# Designing a minibinder for a DUF7455 domain

The target is a DUF7455 domain-containing protein from Cellulomonadaceae, and the sequence used here may be just one domain of it.

Target sequence: MTALTLDTLAPELTRQDRCDRCGAQAFVKATIPTADGMELLFCGHHFRAHELKLVAAGATIQDERHRIDEQAAERV

Starting minibinder, 90 residues: SAAKVDAVIREHERESERIAKGYSPSVAEFMRILFKKLLRIIRRIALRQGMSADEIREMYREHAALIMEIGKYAAKADRAEKRRRAAANQ

A model of the two together, with the target as the first chain:
């Protein structure tokens, strides 16, 4: 019945989330399977640069790149 | 103290760079991202809990080994992608 609690537990990325490579707004979070789960944040450009390596590392990917265009439209 | 923790962190920044340089440029950049995040996390924990230099070194060693294992998988993926692109261009 209360499905909203399970599908919405992963918080959306915001403008405060910055790419670990360049500091631009992040639209992807990758969680590396280490002892404590190391979270990496990427802009679209740097996610593409490292995507295959992240997959090979077994990362869990929270991909919000669809929001790049949505946020640009919101500024208009 | 923060100064003591920062000195140990700087020691391990140098070690992390030495490790990453043993990989191709693309994989090295990936590993630097991982090491930078790791050292930020270790610094935060060390300051909160008052960790000794030996405790910081042990935490670094354990996680650096995991990052090096990840580097091997990343290198394999990078080589496979390069082969795929070369085959597509023939």
């Amino acid at each position: 019945m209360t499905a909203l609690t399970l599908d919405t537990l992963a918080p959306e990325l915001t403008r405060q989330d910055r790419c670990d490579r360049c500091g631009a707004q992040a639209f992807v979070k990758a969680t590396i399977p280490t002892a404590d789960g190391m979270e990496l944040l990427f802009c679209g450009h740097h996610f593409r640069a490292h995507e295959l390596k992240l997959v090979a590392a077994g990362a869990t990917i929270q991909d919000e790149r669809h929001r790049i265009d949505e946020q640009a439209a919101e500024r208009v | 103290s923060a100064a003591k923790v920062d000195a140990v962190i700087r020691e391990h920044e140098r070690e992390s760079e030495r490790i990453a340089k043993g990989y191709s440029p693309s994989v090295a950049e990936f590993m630097r991202i991982l090491f930078k995040k790791l050292l930020r996390i270790i610094r935060r924990i060390a300051l909160r809990q008052g960790m000794s230099a030996d405790e910081i070194r042990e935490m670094y060693r354990e996680h650096a080994a995991l990052i090096m294992e990840i580097g091997k998988y990343a290198a394999k993926a990078d080589r496979a992608e390069k082969r795929r692109r070369a085959a597509a261009n023939q």

The site on the target spans a helical stretch (A49, H50, L52, K53, L54, A56, A57), mostly hydrophobic strand residues (I32, M38, E39, L40, F42) and loops (D20, R21, T34, A35, D36). The binder faces it with helices 2 and 3.

Each trial modifies the best design so far and is compared with it. All structures and changes in binding are computed predictions, unconfirmed by measurement.

## Trial 1: A74R

Binder A74, on helix 3, rests against target K53. What happens when it becomes a long, positive arginine?

Result: Predicted binding is far weaker, and A74 stays. No reliable binding arrangement emerges. Crowding is a likely cause, perhaps with repulsion from the target lysine.

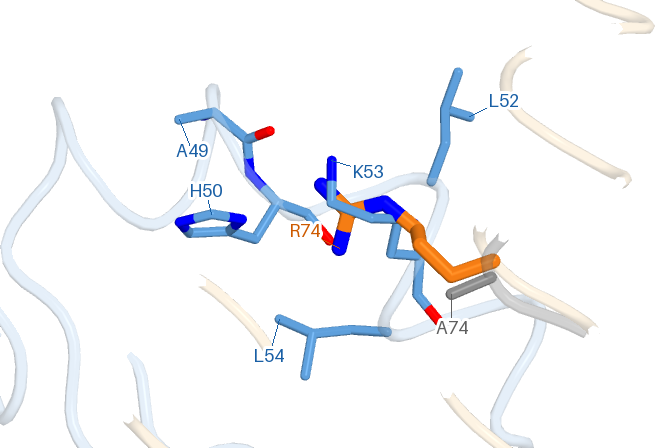
A74R laid onto the earlier pose, with the old side chain gray, the new one orange and target A49, H50, L52, K53 and L54 blue. These views use one predicted model apiece and draw its polar contacts as dashes; the discussion ignores those that don't recur across predictions.

## Trial 2: L34N

On helix 2, binder L34 nestles against target I32, M38 and L40. Can a polar asparagine fill this role?

Result: The variant scores far below the start and cannot be placed with confidence. Asparagine probably gives up water without finding hydrogen-bond partners among these hydrophobic side chains.

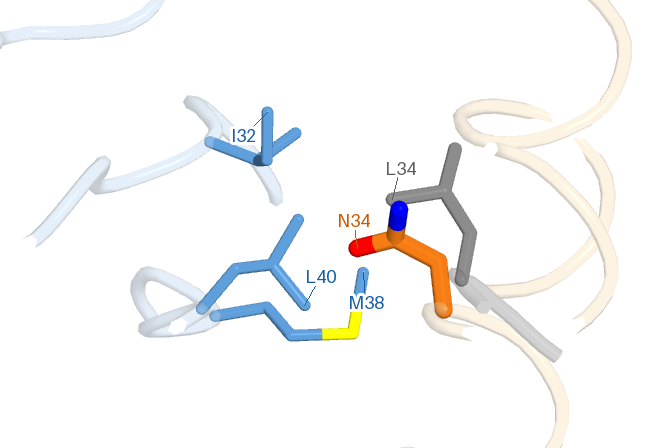
L34N laid onto the earlier pose, beside target I32, M38 and L40.

## Trial 3: A74W

Binder A74 meets target K53 with only a methyl side chain. How does a broad, uncharged tryptophan compare?

Result: The predicted effect is strongly negative. The modelled complex is uncertain, but the outcome suggests that bulk is a problem here even without charge.

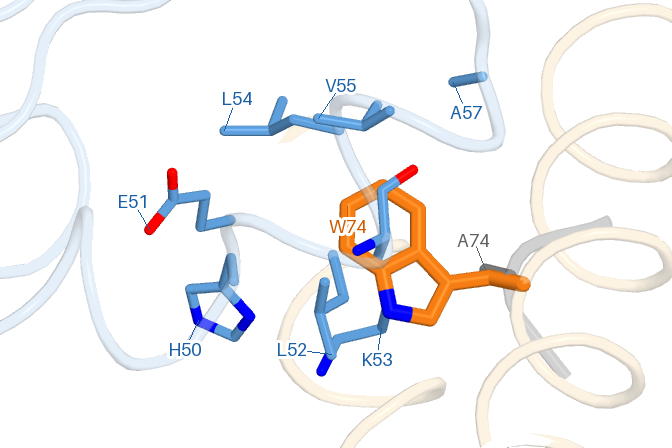
A74W laid onto the earlier pose, near target H50, K53, L54 and A57.

## Trial 4: D78Y

Binder D78, on helix 3, forms a salt bridge with target K53. What does an aromatic tyrosine do in its place?

Result: This design is predicted to bind much worse, with no dependable pose. The lost charge pair, the added bulk or both could be responsible.

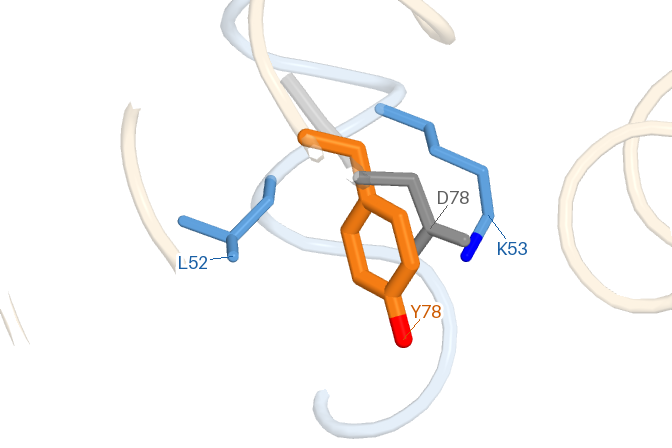
D78Y beside target L52 and K53.

## Trial 5: A77D

Binder A77, on helix 3, only grazes target L52 and A56. Does a negative charge suit this spot?

Result: The variant is inferior by the score, so A77 stays. The binder adopts a different pose, in which its D77 just brushes target H45. A carboxylate may be unwelcome beside the original nonpolar neighbors.

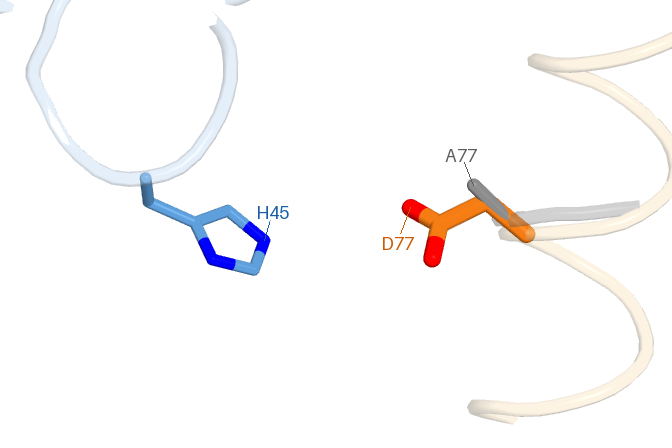
A77D near target H45, with the old binder laid onto the new pose.

## Trial 6: F30E

The ring of binder F30, on helix 2, lies against target H50, K53 and L54. How does glutamate, which could pair with lysine, fare here?

Result: Predicted binding is much weaker, and the binder's placement is unclear. Any charge attraction apparently cannot make up for lost hydrophobic packing.

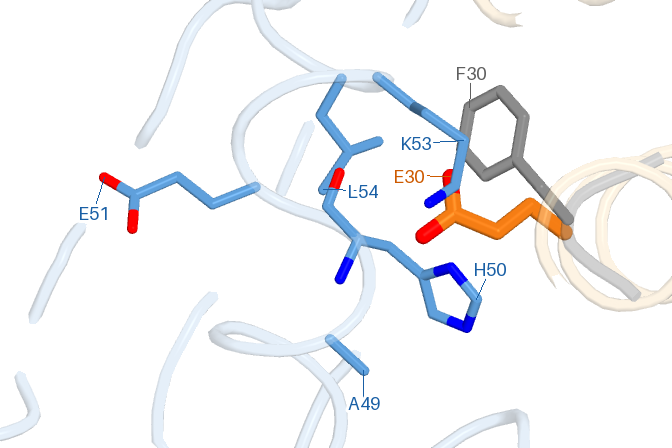
F30E laid onto the earlier pose, among target H50, K53 and L54.

## Trial 7: F30W

Tryptophan keeps the aromatic character of binder F30 and adds surface. Is the larger ring a match for target H50, K53 and L54?

Result: The design scores far below the start and yields no trustworthy complex. The space probably cannot accommodate the fused rings.

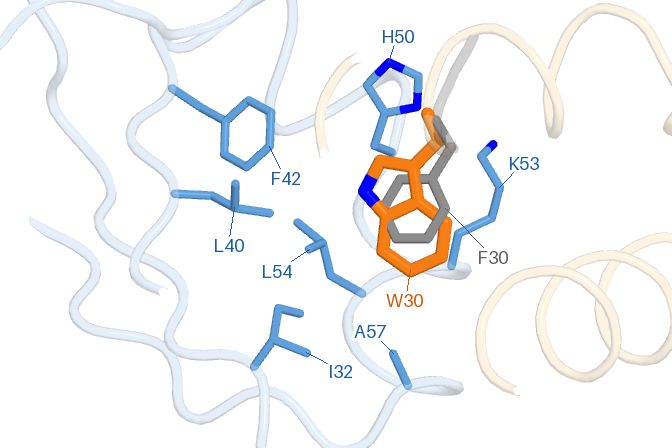
F30W laid onto the earlier pose, near target L40, F42, H50, K53 and L54.

## Trial 8: K37R+E81Q

Binder K37, on helix 2, forms a salt bridge with target D20, lies across M38 and L40, and hydrogen-bonds to the E39 backbone. Binder E81, on helix 3, touches target L52. What follows from two conservative replacements?

Result: The predicted effect is large and negative, with no convincing pose. Arginine's broad tip may fit poorly where lysine sits, but the two replacements cannot be judged separately.

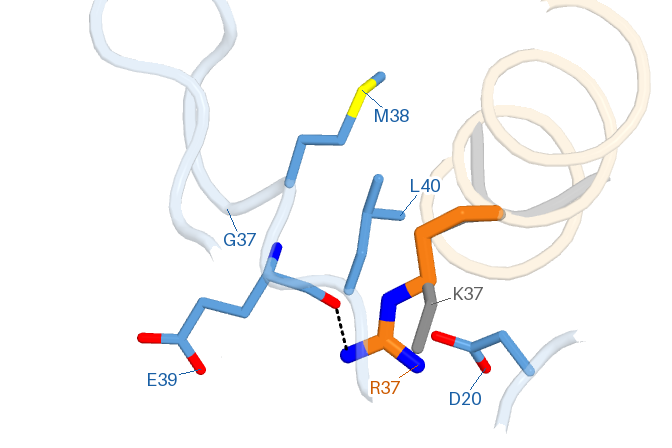
K37R with target D20, M38, E39 and L40.

## Trial 9: A74Y

Binder A74 still sits against target K53. Can tyrosine, with one ring and a hydroxyl, make use of that contact?

Result: By the score it is far inferior, and the starting design stands. No clear binding mode appears, again suggesting too little room.

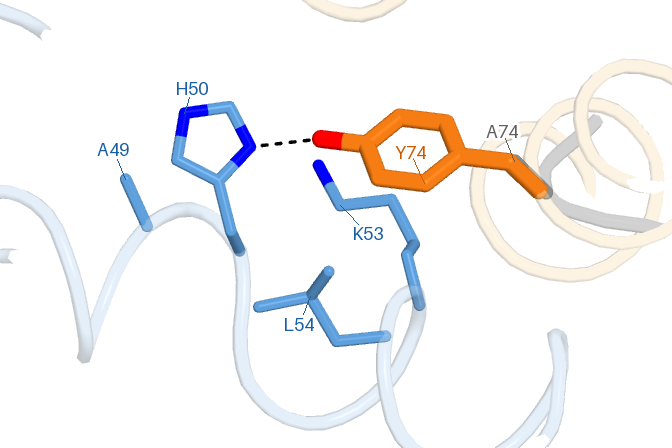
A74Y near target A49, H50, K53 and L54.

## Trial 10: I70V

Binder I70, on helix 3, contacts target A57. What is the effect of valine, similarly branched but one carbon smaller?

Result: Predicted binding is stronger, and I70V is carried forward. The valine still touches target A57, while binder K37 gains packing against target D20. The smaller side chain may let the helices settle more snugly.

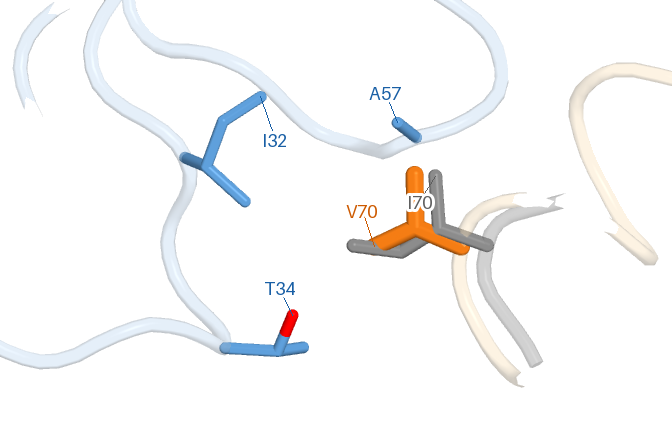
I70V with target I32, T34 and A57.

## Trial 11: E29D+Y73V

On helix 2, binder E29 lies against target R21 and H50, with a salt bridge to the first and a hydrogen bond to the second. On helix 3, binder Y73 covers target A56. What if both side chains shrink?

Result: The pair scores above the best design so far, and both replacements are kept. Each position retains its contacts, although binder I33 loses touch with target H50, and binder L34 with target I32 and M38. The contacts do not explain the gain, and neither replacement can be credited alone.

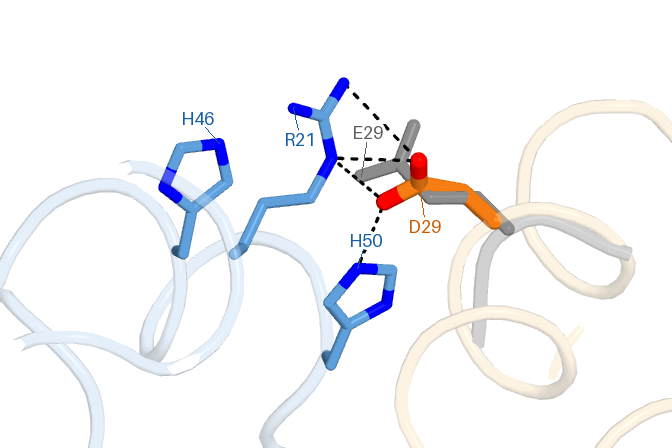
E29D with target R21, H46 and H50.

## Trial 12: D29Q+E81Q

Binder D29 pairs with target R21 and hydrogen-bonds to H50, while binder E81 leans on target L52. How do neutral glutamines compare with these acids?

Result: The variant is predicted to bind far worse and has no reliable placement. Losing the charge opposite target R21 is a plausible cause, though E81Q, also present in trial 8, may contribute.

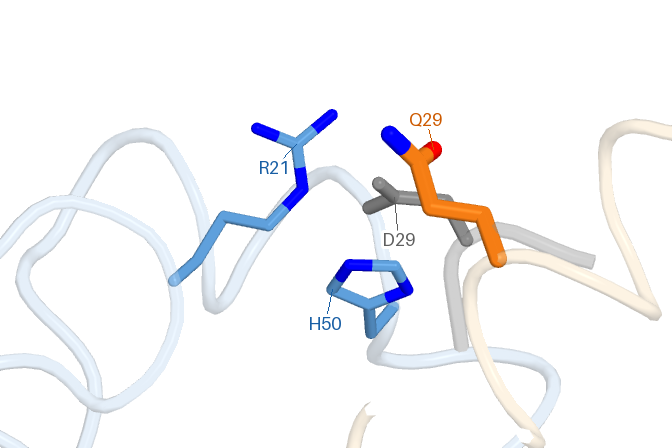
D29Q beside target R21 and H50.

## Trial 13: L66K

Binder L66, on helix 3, touches T34 in a target loop. What does a flexible, positive lysine do there?

Result: The design is superior by the score, and L66K is carried forward. The lysine lies against target D36 and forms a salt bridge with it. Binder H63 also gains packing and a hydrogen bond with that aspartate, and binder L34 regains target M38. Matching the loop's negative charge probably accounts for the benefit.

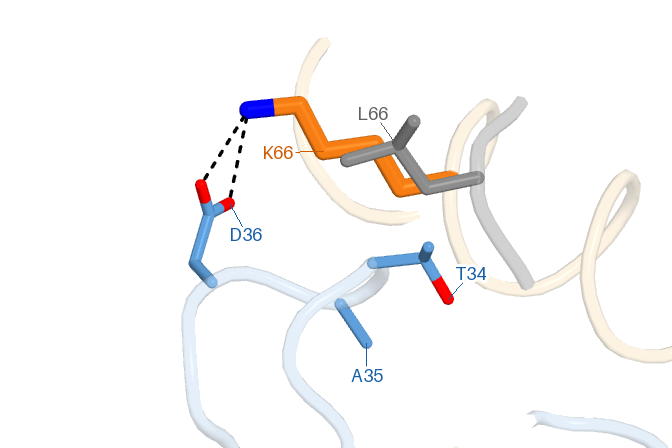
L66K with target T34, A35 and D36.

## Trial 14: A74E

Binder A74 contacts the positively charged target K53. What happens when glutamate supplies the opposite charge?

Result: Predicted binding is far weaker, so alanine remains. The glutamate touches the lysine without forming a salt bridge. Binder I33 gains contact with target H50, but binder D29 loses its packing against target R21 and H50 and its hydrogen bond to the latter. The extra bulk may shift the binder.

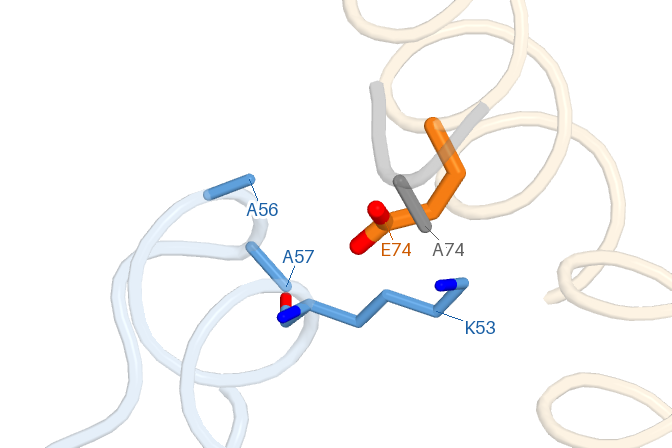
A74E beside target K53, A56 and A57.

## Trial 15: I67A

Binder I67, on helix 3, makes only glancing contact with target M38. Does trimming it to alanine matter?

Result: Predicted binding is about the same, and the replacement is not kept. The alanine has no lasting target contact. Binder L38 takes over from L34 against target M38, and binder I33 reaches target L40. Position 67 seems peripheral.

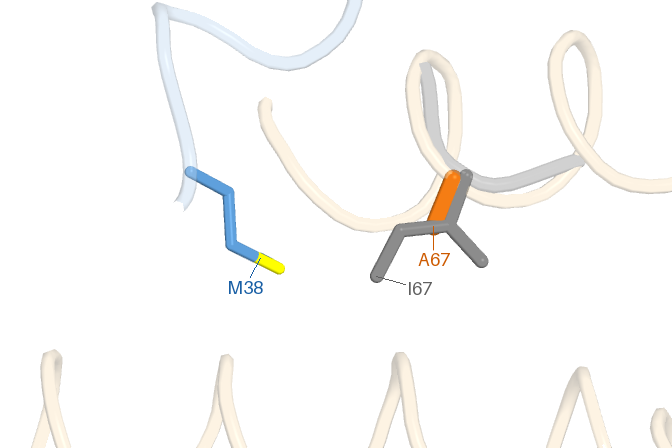
I67A near target M38.

## Trial 16: F30A

Binder F30 spans target H50, K53 and L54. How does alanine, nonpolar but much smaller, perform?

Result: It scores far below the best design so far, and no well-defined complex is predicted. A methyl group probably leaves too much of this space empty.

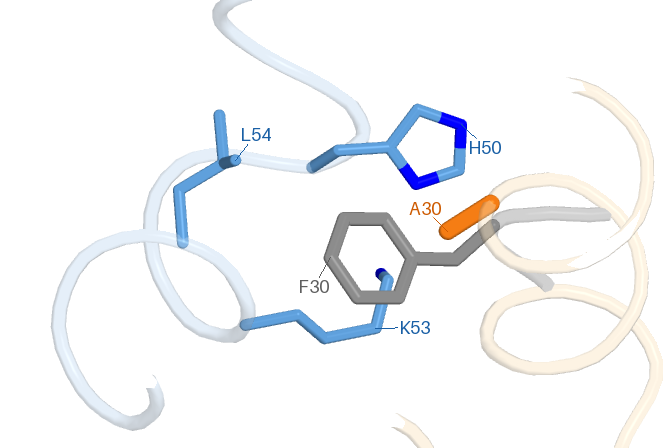
F30A laid onto the earlier pose, with target H50, K53 and L54.

## Trial 17: D29N

Binder D29 holds a salt bridge to target R21 and a hydrogen bond to H50. What changes with asparagine, similar in shape but neutral?

Result: The predicted effect is strongly negative. The asparagine makes no persistent target contact. At target D36, binder H63 loses its contacts and K66 its packing, although binder I33, I67 and V70 gain contacts elsewhere. With size nearly unchanged, the missing charge is the likely cause.

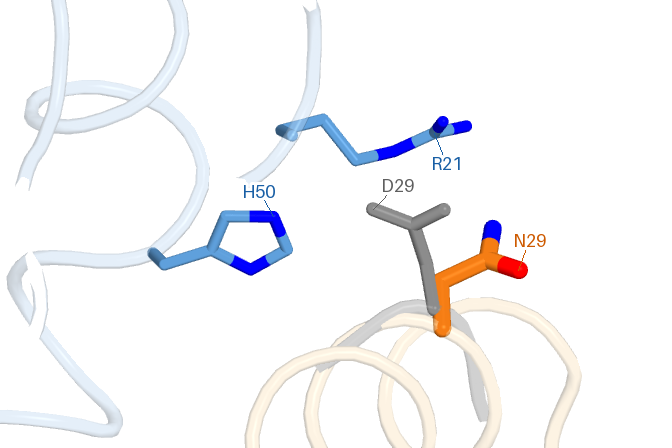
D29N beside target R21 and H50.

## Trial 18: R40N+A74W

Binder R40, on helix 2, forms a salt bridge with target D20, and binder A74 abuts target K53. How do a neutral amide and a large ring act together?

Result: The pair is far inferior by the score. Binder N40 has no stable target partner, while W74 touches target K53 and hydrogen-bonds to its backbone. Binder F30 and I33 shift their contacts, and D29 lets go of target H50. Crowding would agree with trial 3, but the lost salt bridge may also matter.

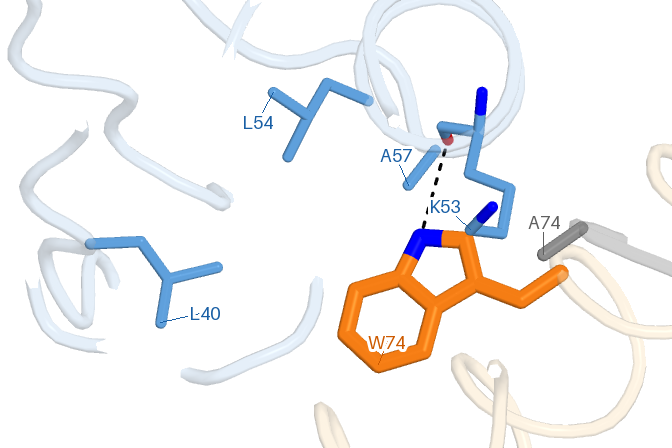
A74W with target L40, K53, L54 and A57.

## Trial 19: F30L

Binder F30 presents an aromatic ring to target H50, K53 and L54. Can the branched, aliphatic leucine stand in for it?

Result: The variant scores about level with the best design so far, which keeps F30. Leucine touches the same target residues. Binder I33 trades target F42 for L40, and binder L38 replaces L34 against target M38. Suitable hydrophobic bulk seems to matter more here than aromaticity.

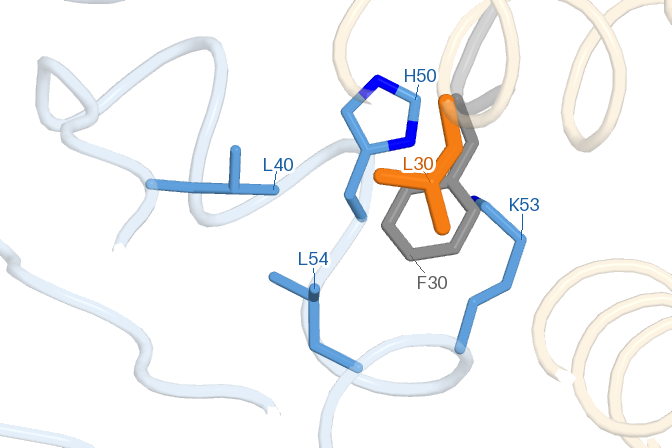
F30L with target L40, H50, K53 and L54.

## The final design

The best design overall carries E29D+L66K+I70V+Y73V. It is predicted to bind far better than the start, and its interface is modelled with confidence.

Final sequence: SAAKVDAVIREHERESERIAKGYSPSVADFMRILFKKLLRIIRRIALRQGMSADEIREMYREHAAKIMEVGKVAAKADRAEKRRRAAANQ

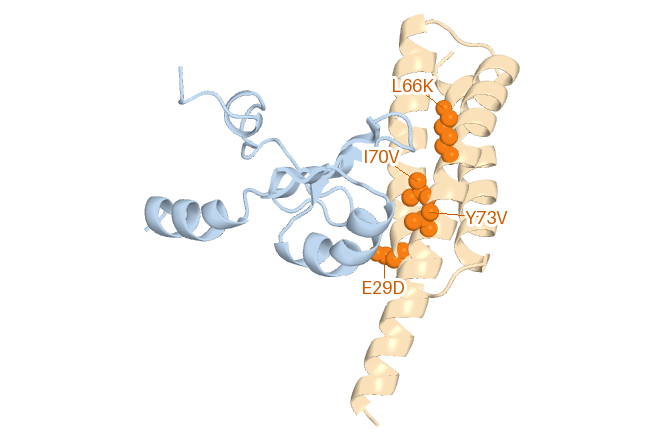
The final complex, with the target pale blue, the binder pale orange and the side chains that differ from the start as orange spheres.

## What this target wants from a binder

On binder helix 2, the predictions favor a hydrophobic center flanked by charges. Position 30 suits phenylalanine or leucine against target H50, K53 and L54, while binder I33 and L34 reach the target's hydrophobic strand residues. Position 29 calls for an acid facing target R21. In the final model, binder K37 and R40 pair with target D20, and binder S26 hydrogen-bonds to target K53, though none of these is tested alone.

On helix 3, the predictions favor lysine at 66, which joins binder H63 at target D36, and a small alanine at 74. Valine is favored at 70, although its contact with target A57 does not persist in the final model. Valine at 73, against target A56, is supported only together with E29D.

Predicted binding suffers from larger side chains at binder position 74, a tiny, charged or oversized residue at 30, asparagine at 29 or 34, aspartate at 77 and tyrosine at 78. K37R, R40N and E81Q appear only in unfavorable pairs, so their individual effects remain open.